# Editing a minibinder against an actinomycete EXLDI protein

The target is an EXLDI protein from Actinomycetes, possibly a single domain of it. Its site combines a tryptophan-rich surface, an acidic loop and several arginines.

Target sequence: MSTKNVYVSESDLPLFDRAAELAGGMSAAVVLGLRLYVAQQDRQRKDTEVKTIELEVDDGAVAGVKRFSGRQILRWSRQEGPRSRTARVYKTARGQYAVYLREDPNWAALSSPDDDSPVWEDPALGRGEWWKRGPRELRVFATIEEMVGELPDDLVATIRSAGDRPAVEDLDI

Starting minibinder, 79 residues: QYIVVIKNDNGVYVFVFEFDPDDDDDDDDDDEDVIALKELTFYLKLERFAKRYKKYLNRQRKKQGLKPTKSTATITKVQ

Predicted complex (target, then binder):
């Protein structure tokens, strides 16, 4: 048997206390949190490998699953008050770009431990159905030039930058 | 689905959130244990949201010259 000690800041104490209540103990809460973190990090490494990709698509009219072979080349997000737009960009085995677009509530801001998030001053909180899951769309492009006018300009710029980089970079730092 | 109900003197505020285990980059490899852990994390996020929303409501009351009021919040998983 061994123990580990962790420094917990005062701002994090309520999180730890609440997690312990929900998990039935502090040790259980920490283990569950670490399991999730490790799974997410392992998944991030795995996402850079060529594999069969399955994506749930829902454009409001038709729902389904789309499947292709490829590798993820980047993730992109834009926070818009209580909403978040994300994109996963894949290079397919046939050499095309598959862009998977999602809209969701801005959980990073809405569940932030930081009380000061500007989301709580956004007038959209008093309007609409910002809490609802948005569309999931897959768009396929043969070239980056085809994306111009179809995708946000900053997303296109990010895709251009990613296309100029090797998957592994040797940093001179 | 999760329903978050927040009640105070102003009324009842109802939010419906959907747990999506595919919020991560890689949804192909999740087994049942990982999905359960993601759902626990989602529930904790809902609790923090509810706490923040209660504070937001009292800030709106203060801007209107009203006294802060007690709020209750419930989080219920539904089919």
């Amino acid at each position: 048997m061994s123990t580990k000690n962790v420094y917990v800041s005062e701002s994090d104490l309520p999180l730890f206390d609440r997690a312990a209540e929900l998990a039935g103990g502090m040790s259980a809460a920490v283990v569950l949190g670490l399991r999730l973190y490790v799974a997410q990090q392992d998944r991030q490494r795995k996402d850079t490998e060529v594999k069969t990709i399955e994506l749930e698509v829902d454009d409001g009219a038709v729902a389904g699953v789309k499947r292709f072979s490829g590798r993820q080349i980047l993730r992109w997000s834009r926070q818009e008050g209580p909403r978040s737009r994300t994109a996963r960009v894949y290079k397919t085995a046939r050499g095309q770009y598959a862009v998977y677009l999602r809209e969701d509530p801005n959980w990073a801001a809405l569940s932030s431990p930081d009380d000061d998030s500007p989301v709580w001053e956004d007038p959209a909180l008093g309007r609409g159905e910002w809490w609802k899951r948005g569309p999931r769309e897959l768009r396929v492009f043969a070239t980056i030039e085809e994306m111009v006018g179809e995708l946000p300009d900053d997303l296109v710029a990010t895709i251009r930058s990613a296309g100029d980089r090797p998957a592994v970079e040797d940093l001179d730092i | 689905q999760y329903i978050v109900v927040i009640k105070n003197d102003n009324g009842v505020y109802v939010f419906v959130f959907e747990f999506d285990p595919d919020d991560d980059d890689d949804d192909d490899d999740d087994d049942e244990d990982v999905i359960a852990l993601k759902e626990l994390t989602f529930y904790l996020k809902l609790e923090r949201f509810a706490k923040r929303y209660k504070k937001y409501l009292n800030r709106q009351r203060k801007k209107q010259g009203l006294k802060p009021t007690k709020s209750t919040a419930t989080i219920t998983k539904v089919q």

Initially, the binder's helix and second strand cover target Trp107, Trp120, Trp130 and Trp131, while its aspartate-rich loop reaches target Arg75, Arg88 and Arg102. All structures and binding outcomes here are computed predictions, not measurements. Each candidate carries edits to the parent, the best binder so far, and is compared with it.

## Glutamine in place of Val34, glutamate in place of Phe49

Val34 has no steady target contact, while Phe49, in the same helix, lies against target Trp107, Leu110, Trp120 and Trp130. With both replaced, predicted affinity falls sharply, and the parent stays.

The candidate cannot be placed reliably on the target. Putting a charge among hydrophobic side chains is the likely cost, though the edits are not separated.

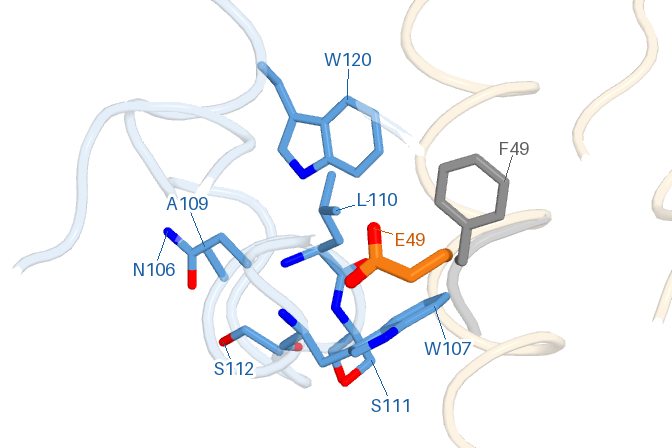
Glutamate (orange) in place of Phe49 (gray), overlaid on the parent's pose, with target residues including Trp107, Leu110 and Trp120 in blue. These views use one predicted model apiece and draw its polar contacts as dashes; the description keeps to bonds found in a majority of the models.

## Alanine in place of Asp23, isoleucine in place of Leu37

Loop residue Asp23 forms a salt bridge with target Arg102, and helix residue Leu37 has no lasting contact. This candidate comes out ahead in the prediction and becomes the parent.

Ala23 only grazes target Arg88 and Arg102, and Ile37 finds no partner. Thinning the loop's crowded negative charge may help, but either edit could be responsible.

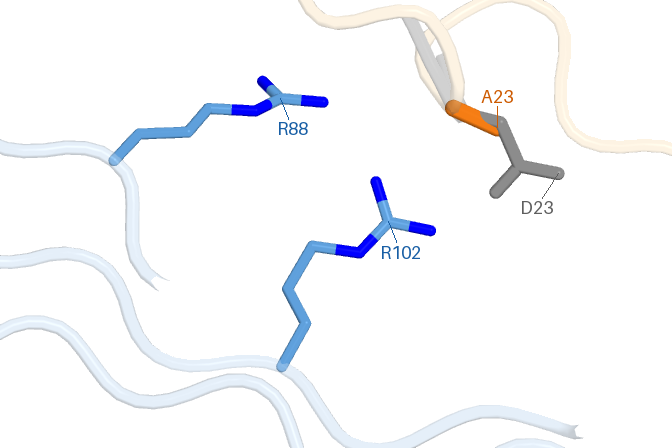
Alanine in place of Asp23, beside target Arg88 and Arg102.

## Lysine in place of Arg52

From the helix, Arg52 hydrogen-bonds to the backbone of target Ser112 and Pro113 and rests against Asp115 and Trp120. With lysine, predicted binding is essentially unchanged, so arginine stays.

Lys52 bonds to the backbone of target Ser112 and Asp114, touches Pro113 and Trp120, and forms a salt bridge with Asp115. Either long, positive side chain seems to suit this acidic loop.

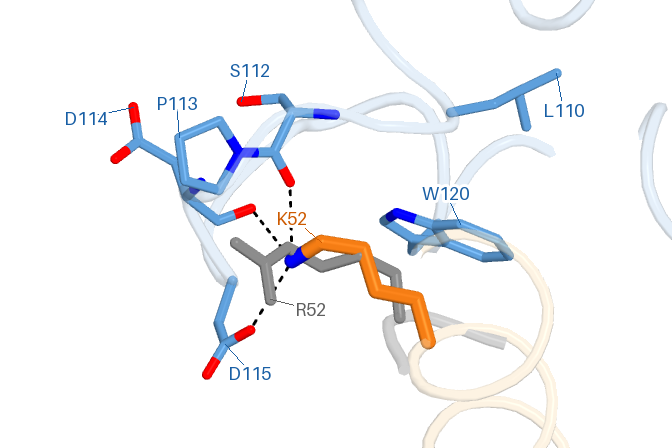
Lysine in place of Arg52, with target Ser112 through Asp115 and Trp120.

## Proline in place of Val16

Val16, in the second strand, only brushes target Trp131. The proline candidate is predicted to bind more tightly and is carried forward.

Pro16 sits against Trp131, and its ring plausibly fits the flat indole better. The binder's loop also adjusts: Asp26 meets target Arg88, while Asp25 stops packing against target Arg75.

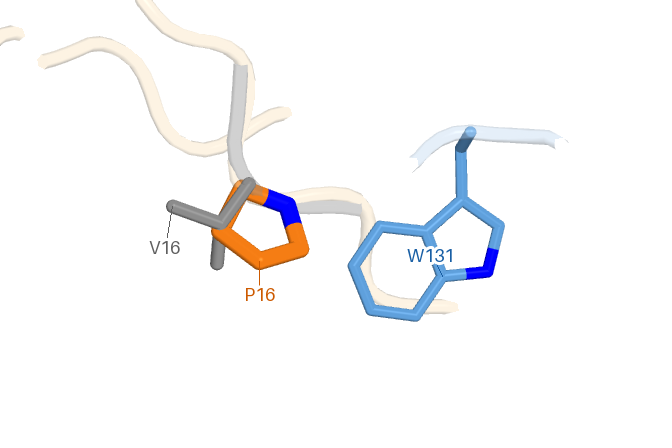
Proline in place of Val16, beside target Trp131.

## Lysine in place of Arg52, arginine in place of Lys63

Arg52 holds the target backbone at Ser112 and Pro113, while Lys63, farther along the helix, pairs with target Glu121. The candidate comes out about level in the prediction, and neither edit is kept.

Lys52 forms a salt bridge with target Asp115, and Arg63 preserves the one with Glu121. Conserving both charges probably explains the tie.

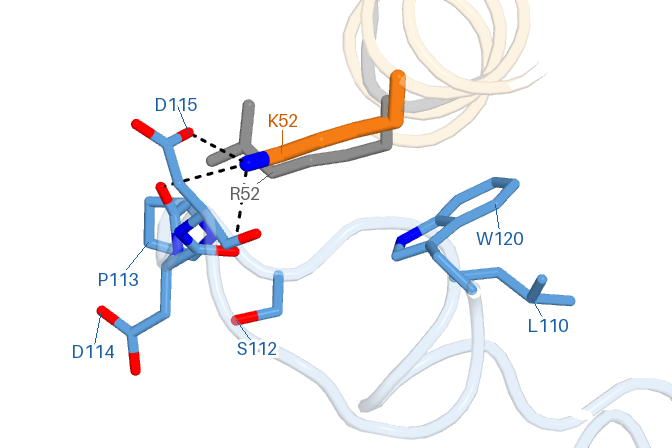
Lysine in place of Arg52, near target Pro113, Asp114, Asp115 and Trp120.

## Lysine in place of Arg52, isoleucine in place of Lys54

Arg52 contacts the target's acidic loop and Trp120, whereas nearby Lys54 has no steady partner. Predicted affinity holds about even, and the parent is retained.

Lys52 again pairs with target Asp115. Ile54 stays out of the interface, which may be why losing that charge matters little.

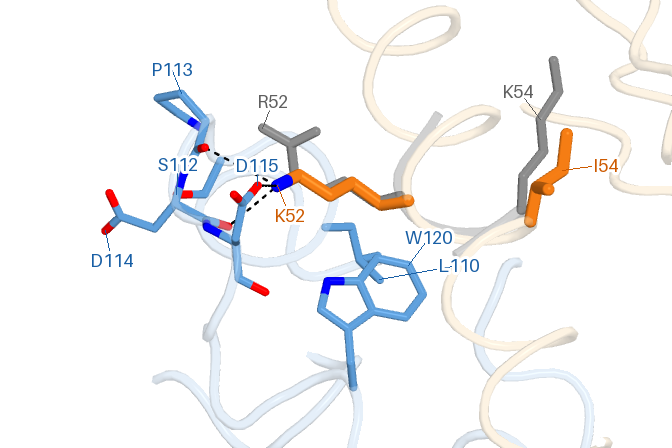
Lysine in place of Arg52 and isoleucine in place of Lys54, with target Asp115 and Trp120.

## Leucine in place of Asp28, serine in place of Thr74

Loop residue Asp28 lightly touches target Glu54, and Thr74, in the third strand, makes no stable contact. Predicted binding is improved, and both edits enter the parent.

Neither new residue engages the target steadily. Binder Asp25 gains a hydrogen bond to target Gln72 and packing against target Arg75, while binder Asp24 and Asp26 lose contacts and Asp20 nears target Asp104. Removing an acid near Glu54 may ease repulsion, but neither edit is tested alone.

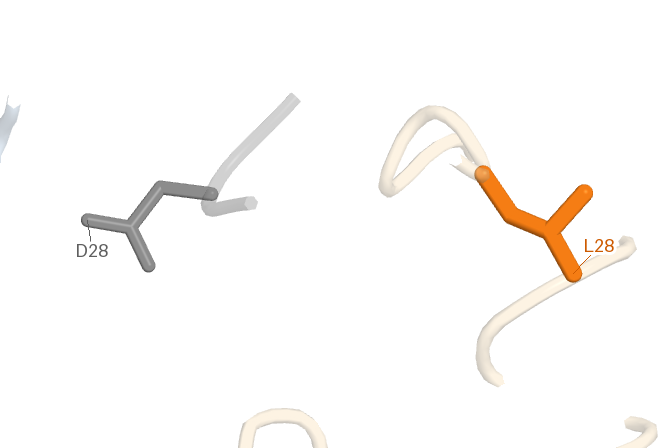
Leucine in place of Asp28, with no target residue near enough to draw.

## Lysine in place of Arg52

In the new parent, Arg52 still bonds to the backbone of target Ser112 and Pro113. Lysine leaves predicted binding much as it was and is not adopted.

It bonds to the backbone of target Pro113 and Asp114, pairs with Asp115 and touches Trp120, apparently an even exchange.

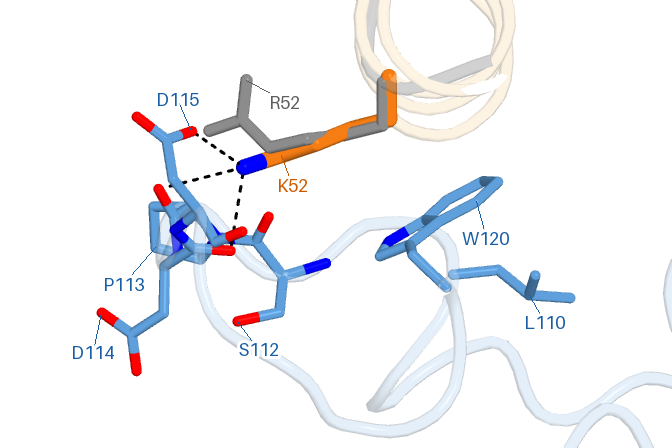
Lysine in place of Arg52, alongside target Ser112 through Asp115 and Trp120.

## Aspartate in place of Ala23

Ala23, which skims target Arg88 and Arg102, reverts to aspartate. Predicted affinity falls, so alanine stays.

Asp23 recovers its salt bridge with Arg102 but lies close to target Asp104. Another negative charge here may cost more than the bridge returns. Since binder Ile37 is still present, this candidate isolates a benefit of alanine.

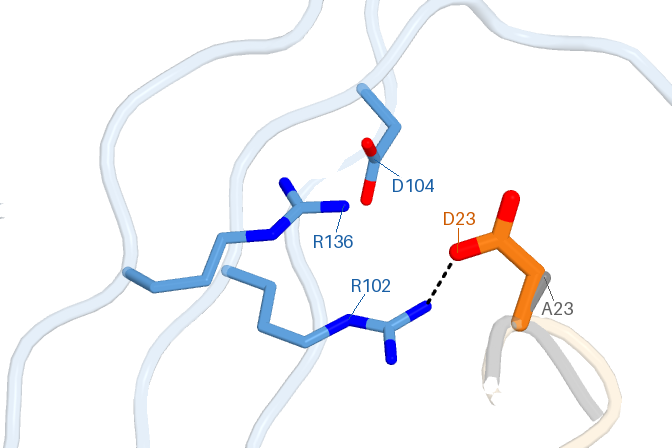
Aspartate in place of Ala23, with target Arg102, Asp104 and Arg136.

## Valine in place of Pro16, asparagine in place of Arg48

Pro16 rests on target Trp131, and helix residue Arg48 on target Ser111. The candidate comes out far behind in the prediction and is dropped.

Asn48 keeps the Ser111 contact and bonds to its backbone, but Val16 hardly reaches Trp131. Binder Phe17 and Glu18 lose their packing against target Trp130 and Arg133, respectively. Undoing the proline probably contributes, while asparagine's share is unknown.

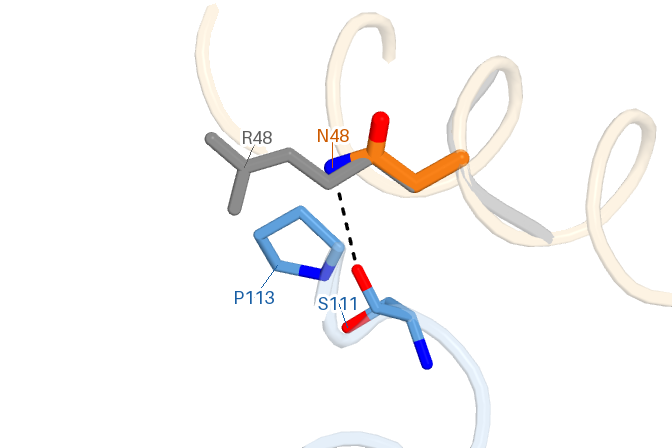
Asparagine in place of Arg48, beside target Ser111 and Pro113.

## Tyrosine in place of Phe49, glutamine in place of Tyr56

Phe49 sits among the target's tryptophans, and Tyr56, two helical turns along, covers target Trp120 and Leu125. Predicted binding is greatly reduced, and the parent stands.

The binder shifts. Tyr49 keeps phenylalanine's partners, while Gln56 touches Trp120 and bonds to its backbone but loses Leu125. A buried hydroxyl at 49, a missing ring at 56, or both could be responsible.

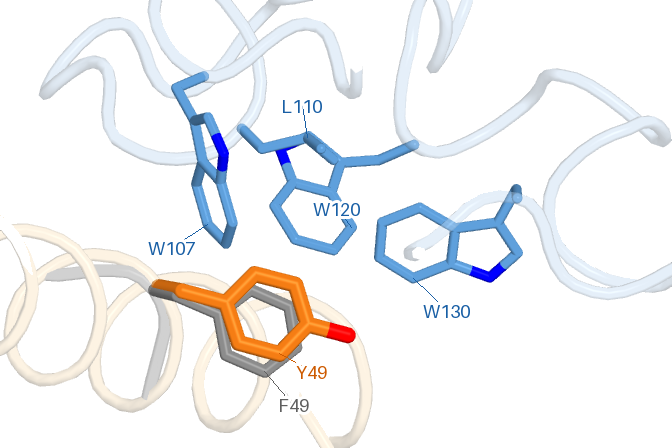
Tyrosine in place of Phe49, among target Trp107, Leu110, Trp120 and Trp130.

## Isoleucine in place of Tyr56

Here Tyr56, which spans target Trp120 and Leu125, is edited alone. The candidate is predicted to bind more weakly and is set aside.

Ile56 reaches only Trp120. Binder Phe49 also loses target Trp107, and binder Tyr53 loses Trp120. A shorter, branched side chain seems unable to cover the same surface, despite being hydrophobic.

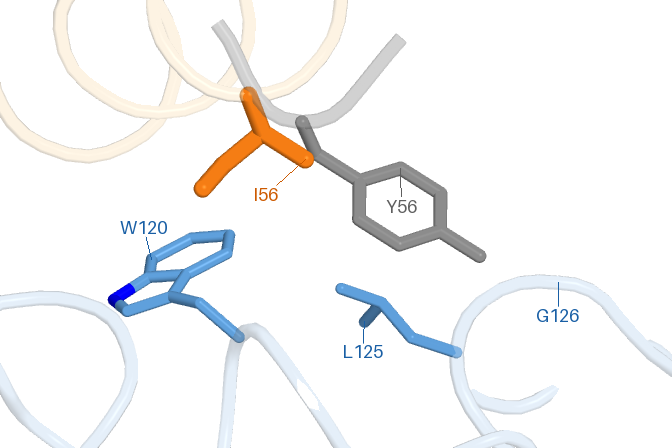
Isoleucine in place of Tyr56, with target Trp120, Leu125 and Gly126.

## Histidine in place of Asp20

Loop residue Asp20 forms salt bridges with target Arg102 and Arg136, close to Asp104. Histidine comes out behind in the prediction and is not kept.

His20 instead lies against target Arg133 and hydrogen-bonds to it, and other loop contacts rearrange. The lost bridges apparently outweigh any relief from repulsion by Asp104.

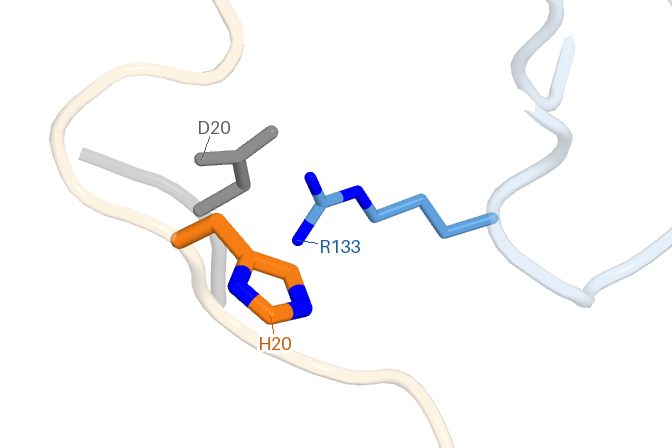
Histidine in place of Asp20, beside target Arg133.

## Leucine in place of Lys45, isoleucine in place of Tyr56

On the helix, Lys45 lies along target Trp107 and Ser111, and Tyr56 along Trp120 and Leu125. Predicted affinity falls steeply, and both edits are discarded.

Leu45 keeps only Trp107 and Ile56 only Trp120, while binder Asp25 loses its salt bridge with target Arg75. The loss exceeds that from Ile56 alone, suggesting that lysine's reach and polar tip are useful at 45.

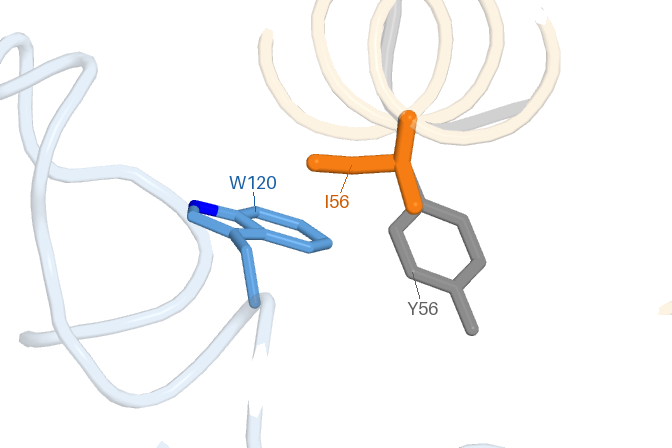
Isoleucine in place of Tyr56, beside target Trp120.

## Isoleucine in place of Phe42, alanine in place of Arg52

Helix residue Phe42 touches target Trp107, and Arg52 engages the target's acidic loop and Trp120. Predicted binding is reduced, so the parent remains.

Ile42 has no steady contact, and Ala52 retains only Trp120. Lost aromatic packing and lost hydrogen bonds are both plausible causes.

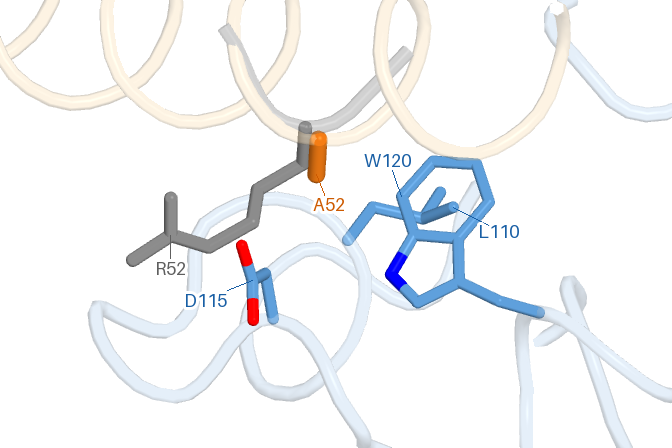
Alanine in place of Arg52, with target Leu110, Asp115 and Trp120.

## Aspartate in place of Ala23, methionine in place of Leu46

Ala23 grazes target Arg88 and Arg102, while helix residue Leu46 meets target Trp107. This candidate is predicted to bind more weakly and is not carried forward.

Asp23 pairs with Arg102, Met46 loses Trp107, and the binder shifts, with its Phe17 leaving target Trp130 and Trp131. Aspartate alone gives a similar setback, so methionine's effect is unclear.

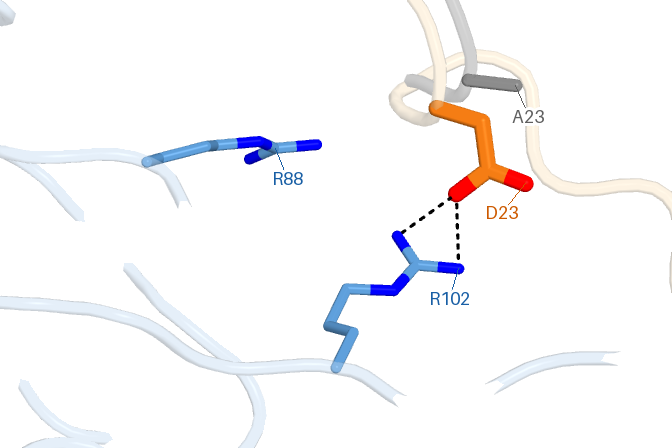
Aspartate in place of Ala23, near target Arg88 and Arg102.

## Leucine in place of Tyr53

Tyr53, on the helix, leans against target Trp120. With leucine, the candidate comes out far behind in the prediction, and tyrosine stays.

Leu53 still touches Trp120, so its own contacts do not explain the drop. However, binder Phe15 and Phe17 lose target Trp130, and binder Lys45 loses target Trp107. The tyrosine may support the surrounding packing.

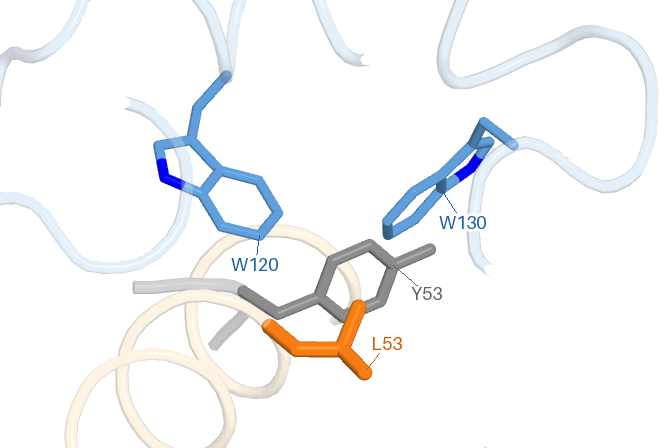
Leucine in place of Tyr53, with target Trp120 and Trp130.

## The resulting design

The best design has proline in place of Val16, alanine in place of Asp23, leucine in place of Asp28, isoleucine in place of Leu37 and serine in place of Thr74. It is predicted to bind far more tightly than the start, with a confidently modelled interface.

Final sequence: QYIVVIKNDNGVYVFPFEFDPDADDDDLDDDEDVIAIKELTFYLKLERFAKRYKKYLNRQRKKQGLKPTKSTASITKVQ

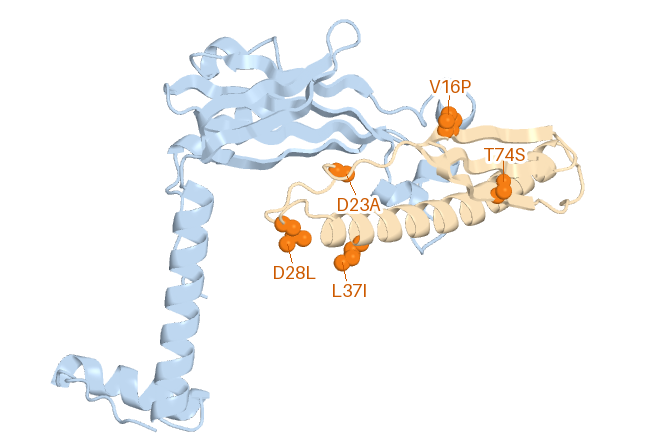
The whole final complex, with the target pale blue, the binder pale orange and side chains that differ from the start as orange spheres.

## What this target wants

The predictions favor an aromatic helix face over the target's tryptophans. Binder Tyr53 and Tyr56 each outperform an aliphatic replacement, while support for Phe49, Phe42 and Lys45 comes only from paired edits. On the binder's strand, proline is favored at 16, joining Phe15 and Phe17 against target Trp131.

At binder position 52, arginine and lysine serve about equally against the target's acidic loop. In the binder's own loop, the predictions favor aspartate at 20, between target Arg102 and Arg136, but alanine at 23, even at the price of a salt bridge.

They disfavor trading the helix tyrosines for smaller aliphatic residues, restoring the acid at 23 and, probably, burying a charge at 49.